# Reading an antibody interface with SycN

The starting design was an antibody Fv modelled against the strands and loops of SycN, a type III secretion chaperone from Pseudomonas.

Target: MDWVELAVAQFCQDLRVSVPAPLARVVQLDFEDSGTLQLERHGEQLSLWLACDLAWHQAYRGTLRALRLCHARAAGSLPLRCAWSGESRLLLCITLEARQVGMPTLHQALQALRSARSEVLAA

Starting design: VH: EVQLVQSGAEVKKPGSSVKVSCKASGGNFSFSNFSWVRQAPGQGLEWMGGIIIFFDATNYAQKFQGRVTITADESTSTAYMELSSLRSEDTAVYYCARSLFLSPLLESWGQGTLVTVSS VL: NFMLTQPHSVSESPGKTVTISCTRSSGSIGRISIYWYQQRPGSAPTTVIYRGGKQPSGVPDRFSGSIDSSSNSASLTISGLKTEDEADYYCQSSEDFVGIRVFGGGTKLTVL

This is the structural model for those sequences.
């Protein structure tokens, strides 16, 4: 188990989630109130994804809010990105370099994603 | 609205393999997850496995590990499930079901494919 | 590895309320969303409850879902029962990690 896998496992334990060893390349946590969080390891990077389900009347304002958040947070240690996946879904993503990965940075990334999601859904 | 159309019913001999197709229309195939769920006569739903198209990542139920292979072809918007070493107990209706990326909900279902395994 | 246990059958009269339970054998049910599906004979399942106890467009609001952490169970409640509600009902949960799904054994609802 490398140190990225250990950090992800510790992160999941903090969230009171059992994970098998070895960890899969994609780890998915399904929260009742925050939606589904996916962690995907790709080479020397780890991406965290969270989705916003937008009603048709929210799509324009929510998407505009997401674009403004991504512009404001384009720089810094936890750059936020967004994508429209169609079917009333807007995706939020933060990618960490492997050397950034640790339990504190995973929690910071989750909090940043949840905060952004909350703002998009409230728009 | 996503529609899933599955391949037709099949009759197979024990020891052989079957490959069922599931063609999706509508939606964004790349941002889709597909599950395969079977239902033996008079029985409940049993999840067999699935694929996350965006990551090309598969997961299988332990019961089927080693016998099931799930694949997809993005150019034809088609998911596939192949079950090998067929037994009479594998006689069932096989459903494909689609979820949105980052969603565990099986919101769209195919019509089902009856696979009958008999000698 | 866990199981979801549902009663094999339930019955109730039109206009009344029925509750179908879904009990998780190990691990906490309250951390994982529970989904409910309706299946009529000869048809594929359709969704009646998703995340947060909500129903999709076209599903009557008399269908509701809830979680009870103390009994480690989820419930599907159907009020104002109609004969068209007669079907098999399945709960579904995910394990605490990627992609694995577990169905309950199913409940046959009879409307007498």
């Amino acid at each position: 188990m490398d140190w990225v896998e250990l950090a992800v496992a510790q992160f999941c334990q903090d969230l009171r989630v059992s994970v098998p060893a070895p960890l899969a390349r994609v780890v998915q946590l399904d929260f009742e109130d925050s939606g589904t969080l996916q962690l995907e390891r790709h080479g020397e990077q780890l991406s965290l994804w969270l989705a916003c389900d937008l009603a048709w009347h929210q799509a324009y304002r929510g998407t505009l809010r997401a674009l403004r958040l991504c512009h404001a947070r384009a720089a810094g240690s936890l750059p936020l990105r967004c994508a429209w996946s169609g079917e009333s879904r807007l995706l939020l993503c933060i990618t960490l370099e492997a050397r950034q990965v640790g339990m504190p940075t995973l929690h910071q990334a989750l909090q940043a994603l949840r905060s952004a999601r909350s703002e998009v859904l409230a728009a | 609205e996503v529609q899933l159309v599955q391949s037709g019913a099949e009759v197979k001999k024990p020891g052989s393999s079957v490959k069922v197709s599931c063609k999706a229309s509508g939606g964004n195939f790349s941002f889709s997850n597909f599950s395969w769920v079977r239902q033996a006569p008079g029985q409940g739903l049993e999840w067999m496995g699935g694929i996350i198209i965006f990551f090309d990542a598969t997961n299988y139920a332990q019961k089927f590990q080693g016998r099931v292979t799930i694949t997809a072809d993005e150019s034809t918007s088609t998911a596939y499930m192949e079950l090998s070493s067929l037994r009479s107990e594998d006689t069932a209706v096989y459903y494909c079901a689609r979820s949105l990326f980052l969603s565990p909900l099986l919101e769209s279902w195919g019509q089902g494919t009856l696979v009958t395994v008999s000698s | 590895n866990f199981m979801l246990t549902q009663p094999h059958s339930v019955s109730e009269s039109p206009g009344k309320t029925v509750t179908i339970s879904c009990t998780r054998s190990s691990g906490s049910i309250g951390r994982i969303s529970i989904y409910w599906y309706q299946q009529r004979p000869g048809s594929a399942p359709t969704t009646v409850i998703y995340r947060g106890g909500k129903q999709p467009s076209g599903v009557p609001d008399r269908f509701s879902g809830s979680i009870d952490s103390s009994s480690n169970s989820a419930s599907l409640t159907i009020s104002g029962l109609k004969t068209e509600d007669e079907a098999d009902y399945y709960c579904q949960s995910s394990e605490d990690f990627v992609g694995i799904r577990v169905f309950g054994g199913g409940t046959k609802l009879t409307v007498l």

Every structure here, and every verdict on binding, came from computation rather than measurement. We'll mark the antibody's heavy and light chains H: and L:, each numbered sequentially; target residues carry no prefix.

In the heavy chain, H:Phe54, H:Phe55, H:Phe101 and H:Leu102 gathered around Trp49, while H:Arg98 paired with Glu87. The light chain reached Glu32 through CDR-L1 and CDR-L2, and Val17 and Pro20 through CDR-L3. Each trial altered the best design so far, which we'll call the template.

## 1. L:V98S

L:Val98, in CDR-L3, only grazed Val26 and Gln28. The L:V98S mutation greatly boosted predicted affinity and entered the template. Serine made no steady contact itself, but neighbouring contacts shifted: among other changes, L:Arg31 formed a salt bridge with Glu32, and L:Ile32 replaced H:Pro104 against Asp30. A small polar residue may have let the loops settle better.

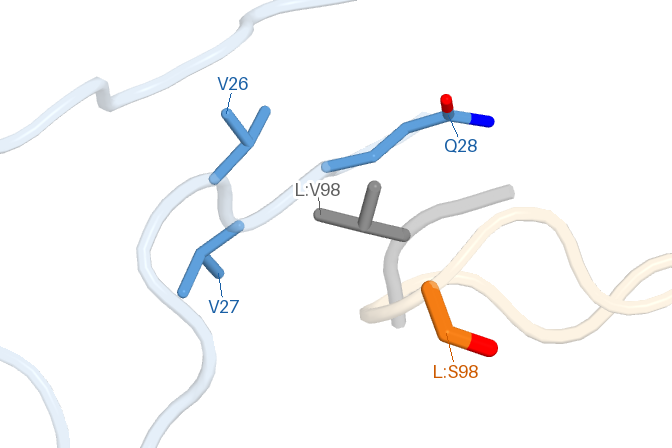
L:V98S near Val26, Val27 and Gln28, with the old side chain gray, the new one orange and the target blue. Dashes in these pictures mark polar contacts in a single prediction; some don't hold up in repeat predictions, and the text doesn't count them.

## 2. H:R98K

H:Arg98, in CDR-H3, formed a salt bridge with Glu87. The H:R98K variant was predicted to be a far worse binder than the template and was dropped. Lysine kept the bridge, so the contacts did not explain the loss; perhaps arginine's broad guanidinium group offered better geometry.

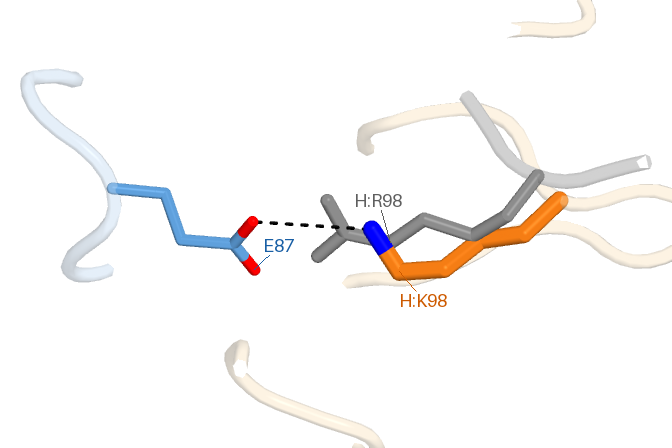
H:R98K beside Glu87.

## 3. H:F55M

H:Phe55, in CDR-H2, lay against Val26, Gln38, Glu40 and Trp49. Methionine brought a predicted affinity loss, so phenylalanine stayed. The backbone hydrogen bond to Arg25 survived, but this residue's contacts with Val26 and Gln38 went, as did several made by CDR-L1. A flexible chain probably covered this surface less well than a ring.

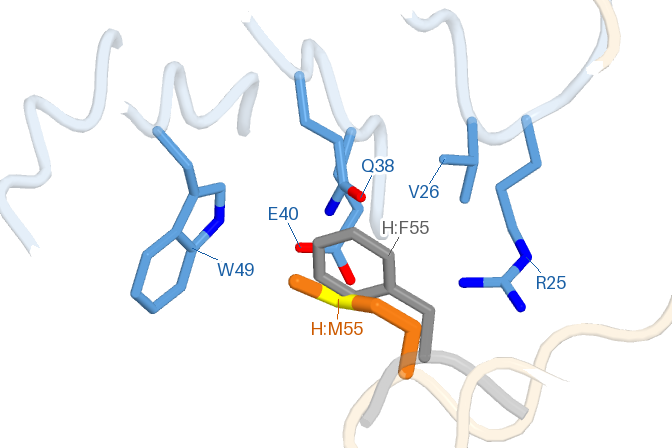
H:F55M among Arg25, Val26, Gln38, Glu40 and Trp49.

## 4. L:G99Y

L:Gly99, in CDR-L3, just brushed Gln28. By the model's reckoning, the L:G99Y variant was a stronger binder, and it became the template. Tyrosine also merely brushed Gln28, leaving no new contact to credit. Replacing glycine may have stiffened the loop.

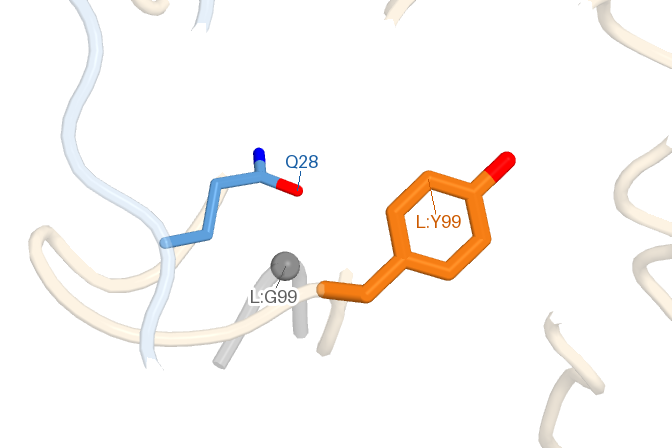
L:G99Y near Gln28.

## 5. L:R51E

L:Arg51, in CDR-L2, paired with Asp30 and hydrogen-bonded to the backbone of Phe31. With L:R51E in place, the binder was predicted to fall far short of the template, which stood. The variant could not be placed reliably on the target. Glutamate was probably repelled by Asp30 and nearby Glu32.

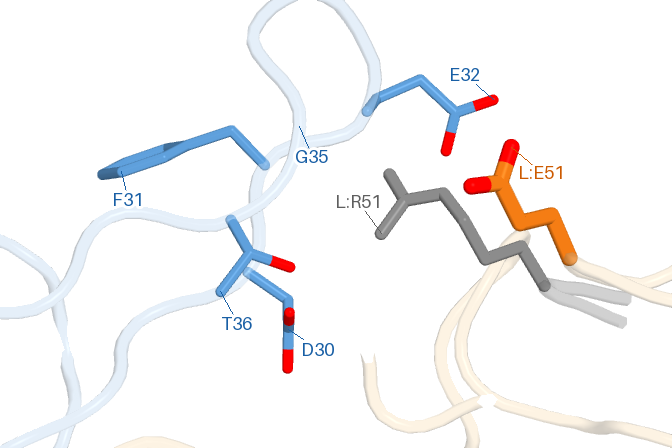
L:R51E laid onto the template's pose, near Asp30, Phe31 and Glu32.

## 6. H:L102M + L:I32N + L:Y99K

H:Leu102 nestled against Gln38, Trp49, Leu50 and Ala51; L:Ile32 covered Asp30 through Glu32; L:Tyr99 skimmed Gln28. Together, the mutations severely compromised predicted affinity and were discarded. Methionine still packed and lysine hydrogen-bonded to Gln28, but asparagine found no lasting contact, and H:Asn28 lost its bonds to Ser85 and Glu87. Lost CDR-L1 packing may have mattered, though no mutation was isolated.

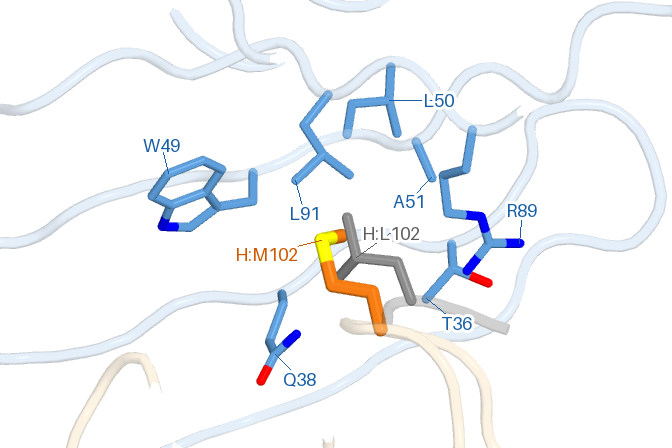
H:L102M among Thr36, Gln38, Trp49, Leu50 and Ala51.

## 7. H:F31Q + H:F54E + L:S98L

H:Phe31, in CDR-H1, rested on Ser85 and Leu91, H:Phe54 met Trp49, and L:Ser98 hardly reached Gln28. This variant was modelled as a far worse binder than the template and was set aside. No dependable pose emerged. Polar replacements plausibly suited Trp49 and Leu91 poorly, although leucine might also have undone the benefit of L:Ser98.

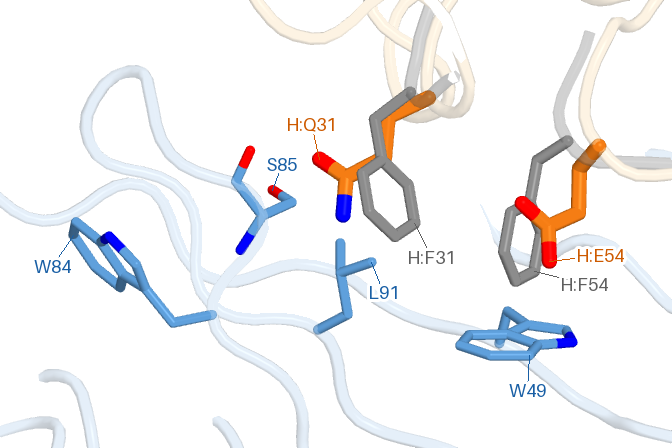
H:F31Q + H:F54E laid onto the template's pose, near Trp49, Trp84, Ser85 and Leu91.

## 8. L:F97S

L:Phe97, in CDR-L3, leaned on Val19 and Pro20 and shared a backbone-to-backbone hydrogen bond with Gln28. Serine left predicted affinity about level, and the template was unchanged. It kept that bond and added one to the backbone of Ser18, perhaps offsetting the lost packing.

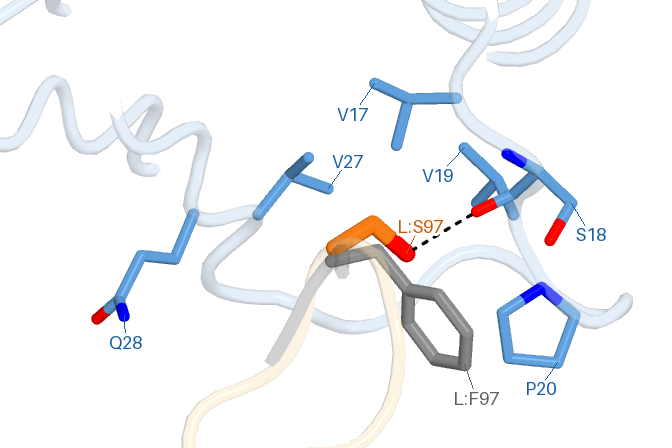
L:F97S near Ser18, Val19, Pro20 and Gln28.

## 9. H:P104S + L:F97S + L:Y99V

H:Pro104, in CDR-H3, grazed Thr36, L:Phe97 lay on Val19 and Pro20, and L:Tyr99 brushed Gln28. By the model's reckoning, this variant bound more strongly, and all three mutations entered the template.

H:Ser104 now hydrogen-bonded to Gln28 and L:Val99 packed against it, while L:Ser97 and L:Asp96 bonded to Ser18. Since L:F97S alone had been neutral, closer engagement of Gln28 seemed the likelier cause, though the credit could not be divided.

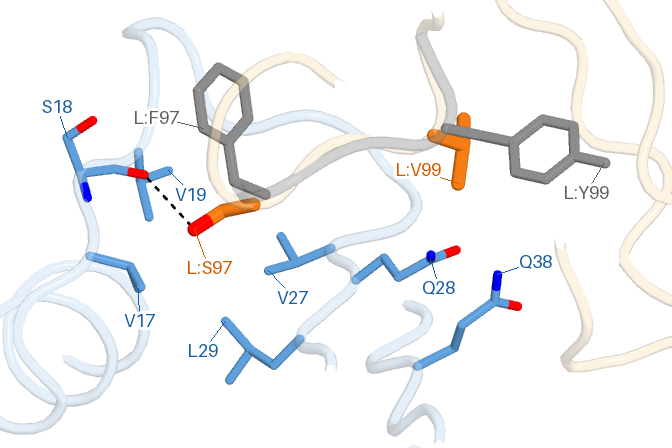
L:F97S + L:Y99V near Ser18, Val19 and Gln28.

## 10. H:F31S + H:F101Q + L:S97L

H:Phe31 touched Ser85 and Leu91, H:Phe101 spanned Trp49 and Leu91, and L:Ser97 met Ser18, Val19 and Gln28. With these mutations in place, the binder was expected to underperform the template, which was kept. Both heavy-chain positions lost Leu91, and glutamine traded Trp49 for a hydrogen bond to Gln38. Leucine packed widely, reaching Cys12, Val27 and Leu29, but apparently could not make up for the missing rings.

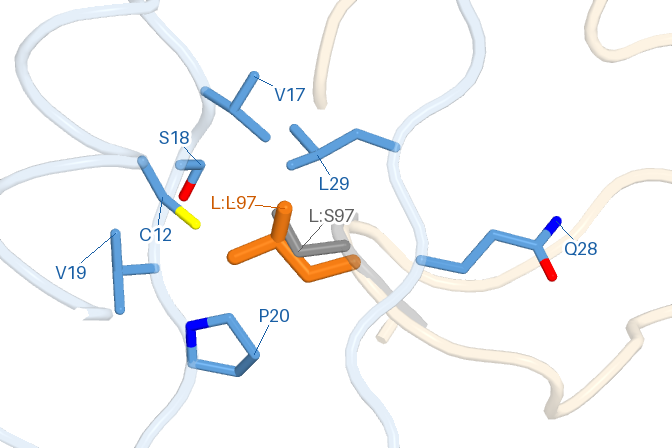
L:S97L among Cys12, Val17, Val19, Pro20 and Leu29.

## 11. L:I32R + L:S97G + L:S98T

L:Ile32 covered Asp30 through Glu32, L:Ser97 met Ser18, Val19 and Gln28, and L:Ser98 skimmed Gln28. The mutations roughly preserved predicted affinity and were not adopted. Arginine kept the packing and bonded to Asp30's backbone, threonine reached Pro20, and glycine retained only the backbone bond with Gln28. Gains and losses may have cancelled.

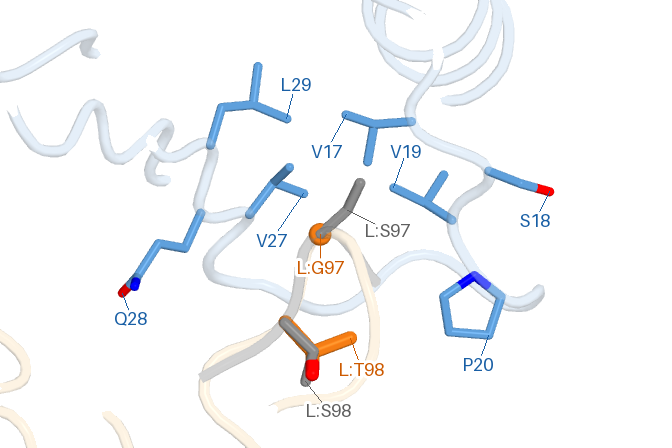
L:S97G + L:S98T near Ser18, Val19, Pro20 and Gln28.

## 12. H:A57S

H:Ala57, in CDR-H2, sat against Arg25. The H:A57S variant was predicted to bind about as well as the template, so alanine remained. Serine only brushed Arg25 and Val26, suggesting that alanine's contact had contributed little.

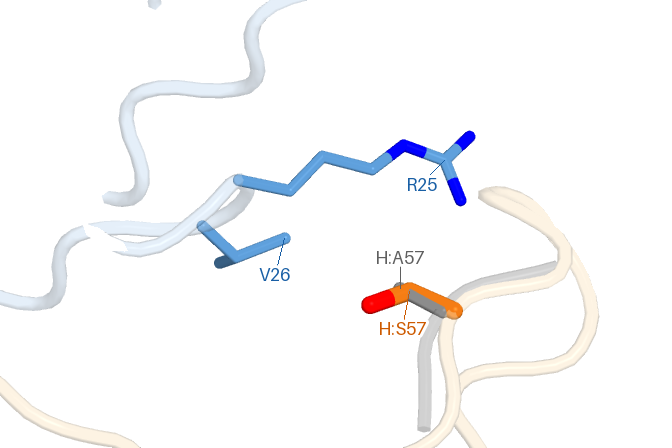
H:A57S beside Arg25 and Val26.

## 13. H:E107S

H:Glu107, in CDR-H3, had begun near the like-charged Glu87 but made no steady contact in the template. Serine gave roughly equal predicted affinity and was not retained. It too stayed clear of the target, so there was probably little repulsion to relieve.

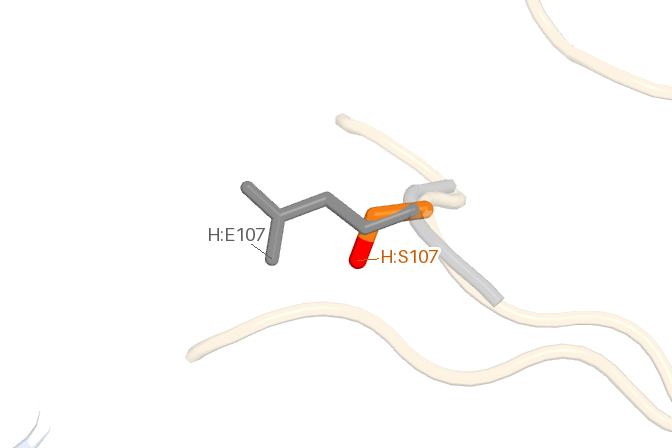
H:E107S, with no target residue close enough to draw.

## 14. H:L100H

H:Leu100, in CDR-H3, lay against Glu87 and Arg89. The model rated H:L100H a far weaker binder, so leucine stayed. Histidine hydrogen-bonded to Ser85 but left Glu87, and H:Asn28 lost its own bond to Ser85. Next door, H:Phe101 lost Trp49 and switched its backbone bond from Arg89 to Gln38. The polar ring seemed to have unsettled the loop.

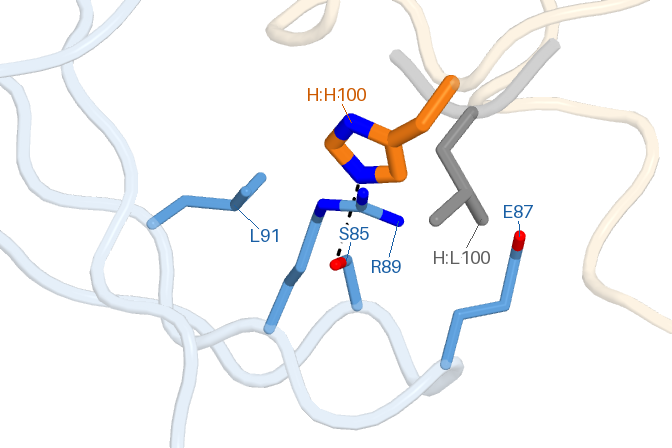
H:L100H among Ser85, Glu87, Arg89 and Leu91.

## 15. L:S97T

L:Ser97 touched Val19 and bonded to the backbones of Ser18 and Gln28. With L:S97T in place, the binder was predicted to roughly match the template, which stood. Threonine packed against Cys12, Val17 and Val27 instead and kept the Gln28 bond, suggesting that the backbone mattered more here than the side chain.

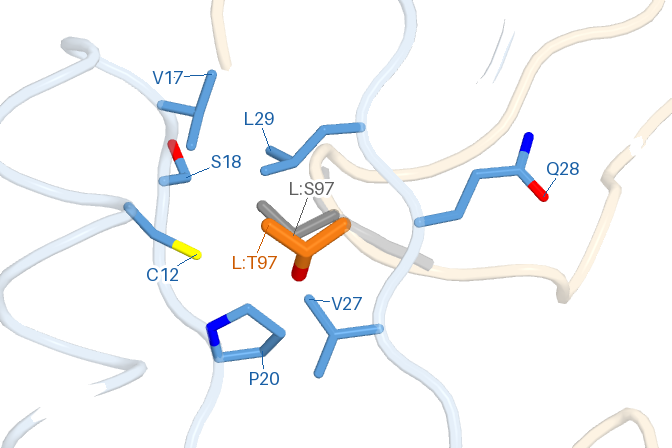
L:S97T near Cys12, Val17, Val27 and Gln28.

## 16. H:A57D + H:L100I + H:L102I

H:Ala57 touched Arg25, H:Leu100 met Glu87 and Arg89, and H:Leu102 lay against Gln38 and Trp49 through Ala51. The mutations lowered predicted affinity and were dropped. Aspartate gained a salt bridge with Arg25 and both isoleucines kept their packing, but H:Asn28 lost Ser85, H:Phe55 lost Gln38, and H:Glu107 approached Glu87. Branching near the backbone may have shifted CDR-H3, though no single mutation could be blamed.

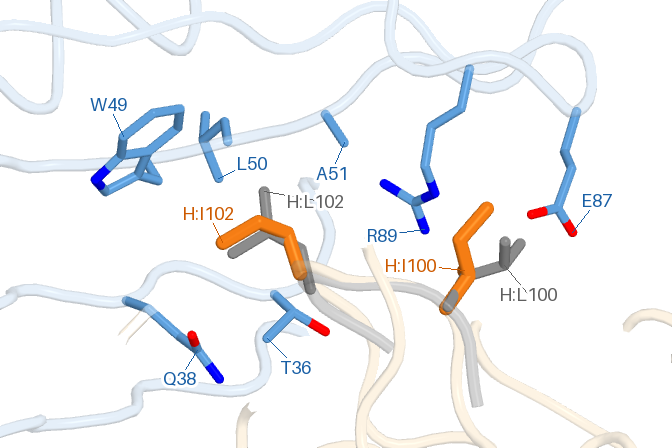
H:L100I + H:L102I near Gln38, Trp49, Glu87 and Arg89.

## What SycN asked of a binder

The best design came from trial 9 and was predicted to bind far better than the start, from which it differed by H:P104S + L:F97S + L:V98S + L:G99V.

Final design: VH: EVQLVQSGAEVKKPGSSVKVSCKASGGNFSFSNFSWVRQAPGQGLEWMGGIIIFFDATNYAQKFQGRVTITADESTSTAYMELSSLRSEDTAVYYCARSLFLSSLLESWGQGTLVTVSS VL: NFMLTQPHSVSESPGKTVTISCTRSSGSIGRISIYWYQQRPGSAPTTVIYRGGKQPSGVPDRFSGSIDSSSNSASLTISGLKTEDEADYYCQSSEDSSVIRVFGGGTKLTVL

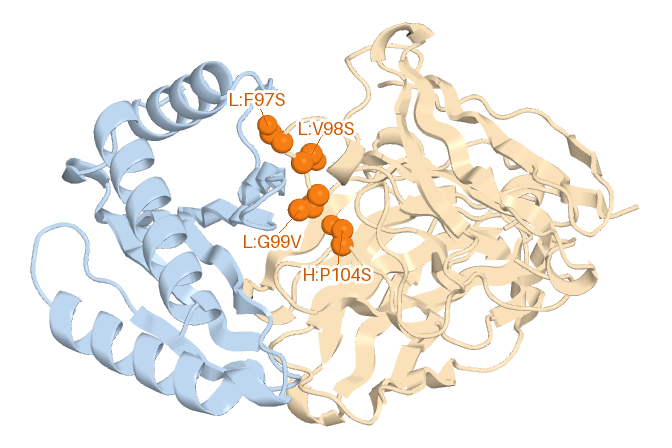
The final complex, with the target pale blue, the binder pale orange and side chains that differ from the start as orange spheres.

So, what should we take away? The predictions favored hydrophobic cover around Trp49 and Leu91: H:Phe55 and, judging only from combined mutations, H:Phe31, H:Phe54, H:Phe101 and H:Leu102. They also favored H:Leu100 against Glu87 and Arg89, and arginines facing acids, H:Arg98 at Glu87 and L:Arg51 at Asp30.

Around Gln28, they favored small, polar L:Ser98 and a side chain in place of L:Gly99, with L:Val99 and H:Ser104 together in the best combination. L:Ser97, H:Ala57 and H:Glu107 tolerated the single changes tried.

They argued against an acid facing Asp30, polar replacements in the hydrophobic patch, and even lysine for H:Arg98. And an added hydrogen bond or salt bridge did not ensure better predicted binding when established contacts gave way.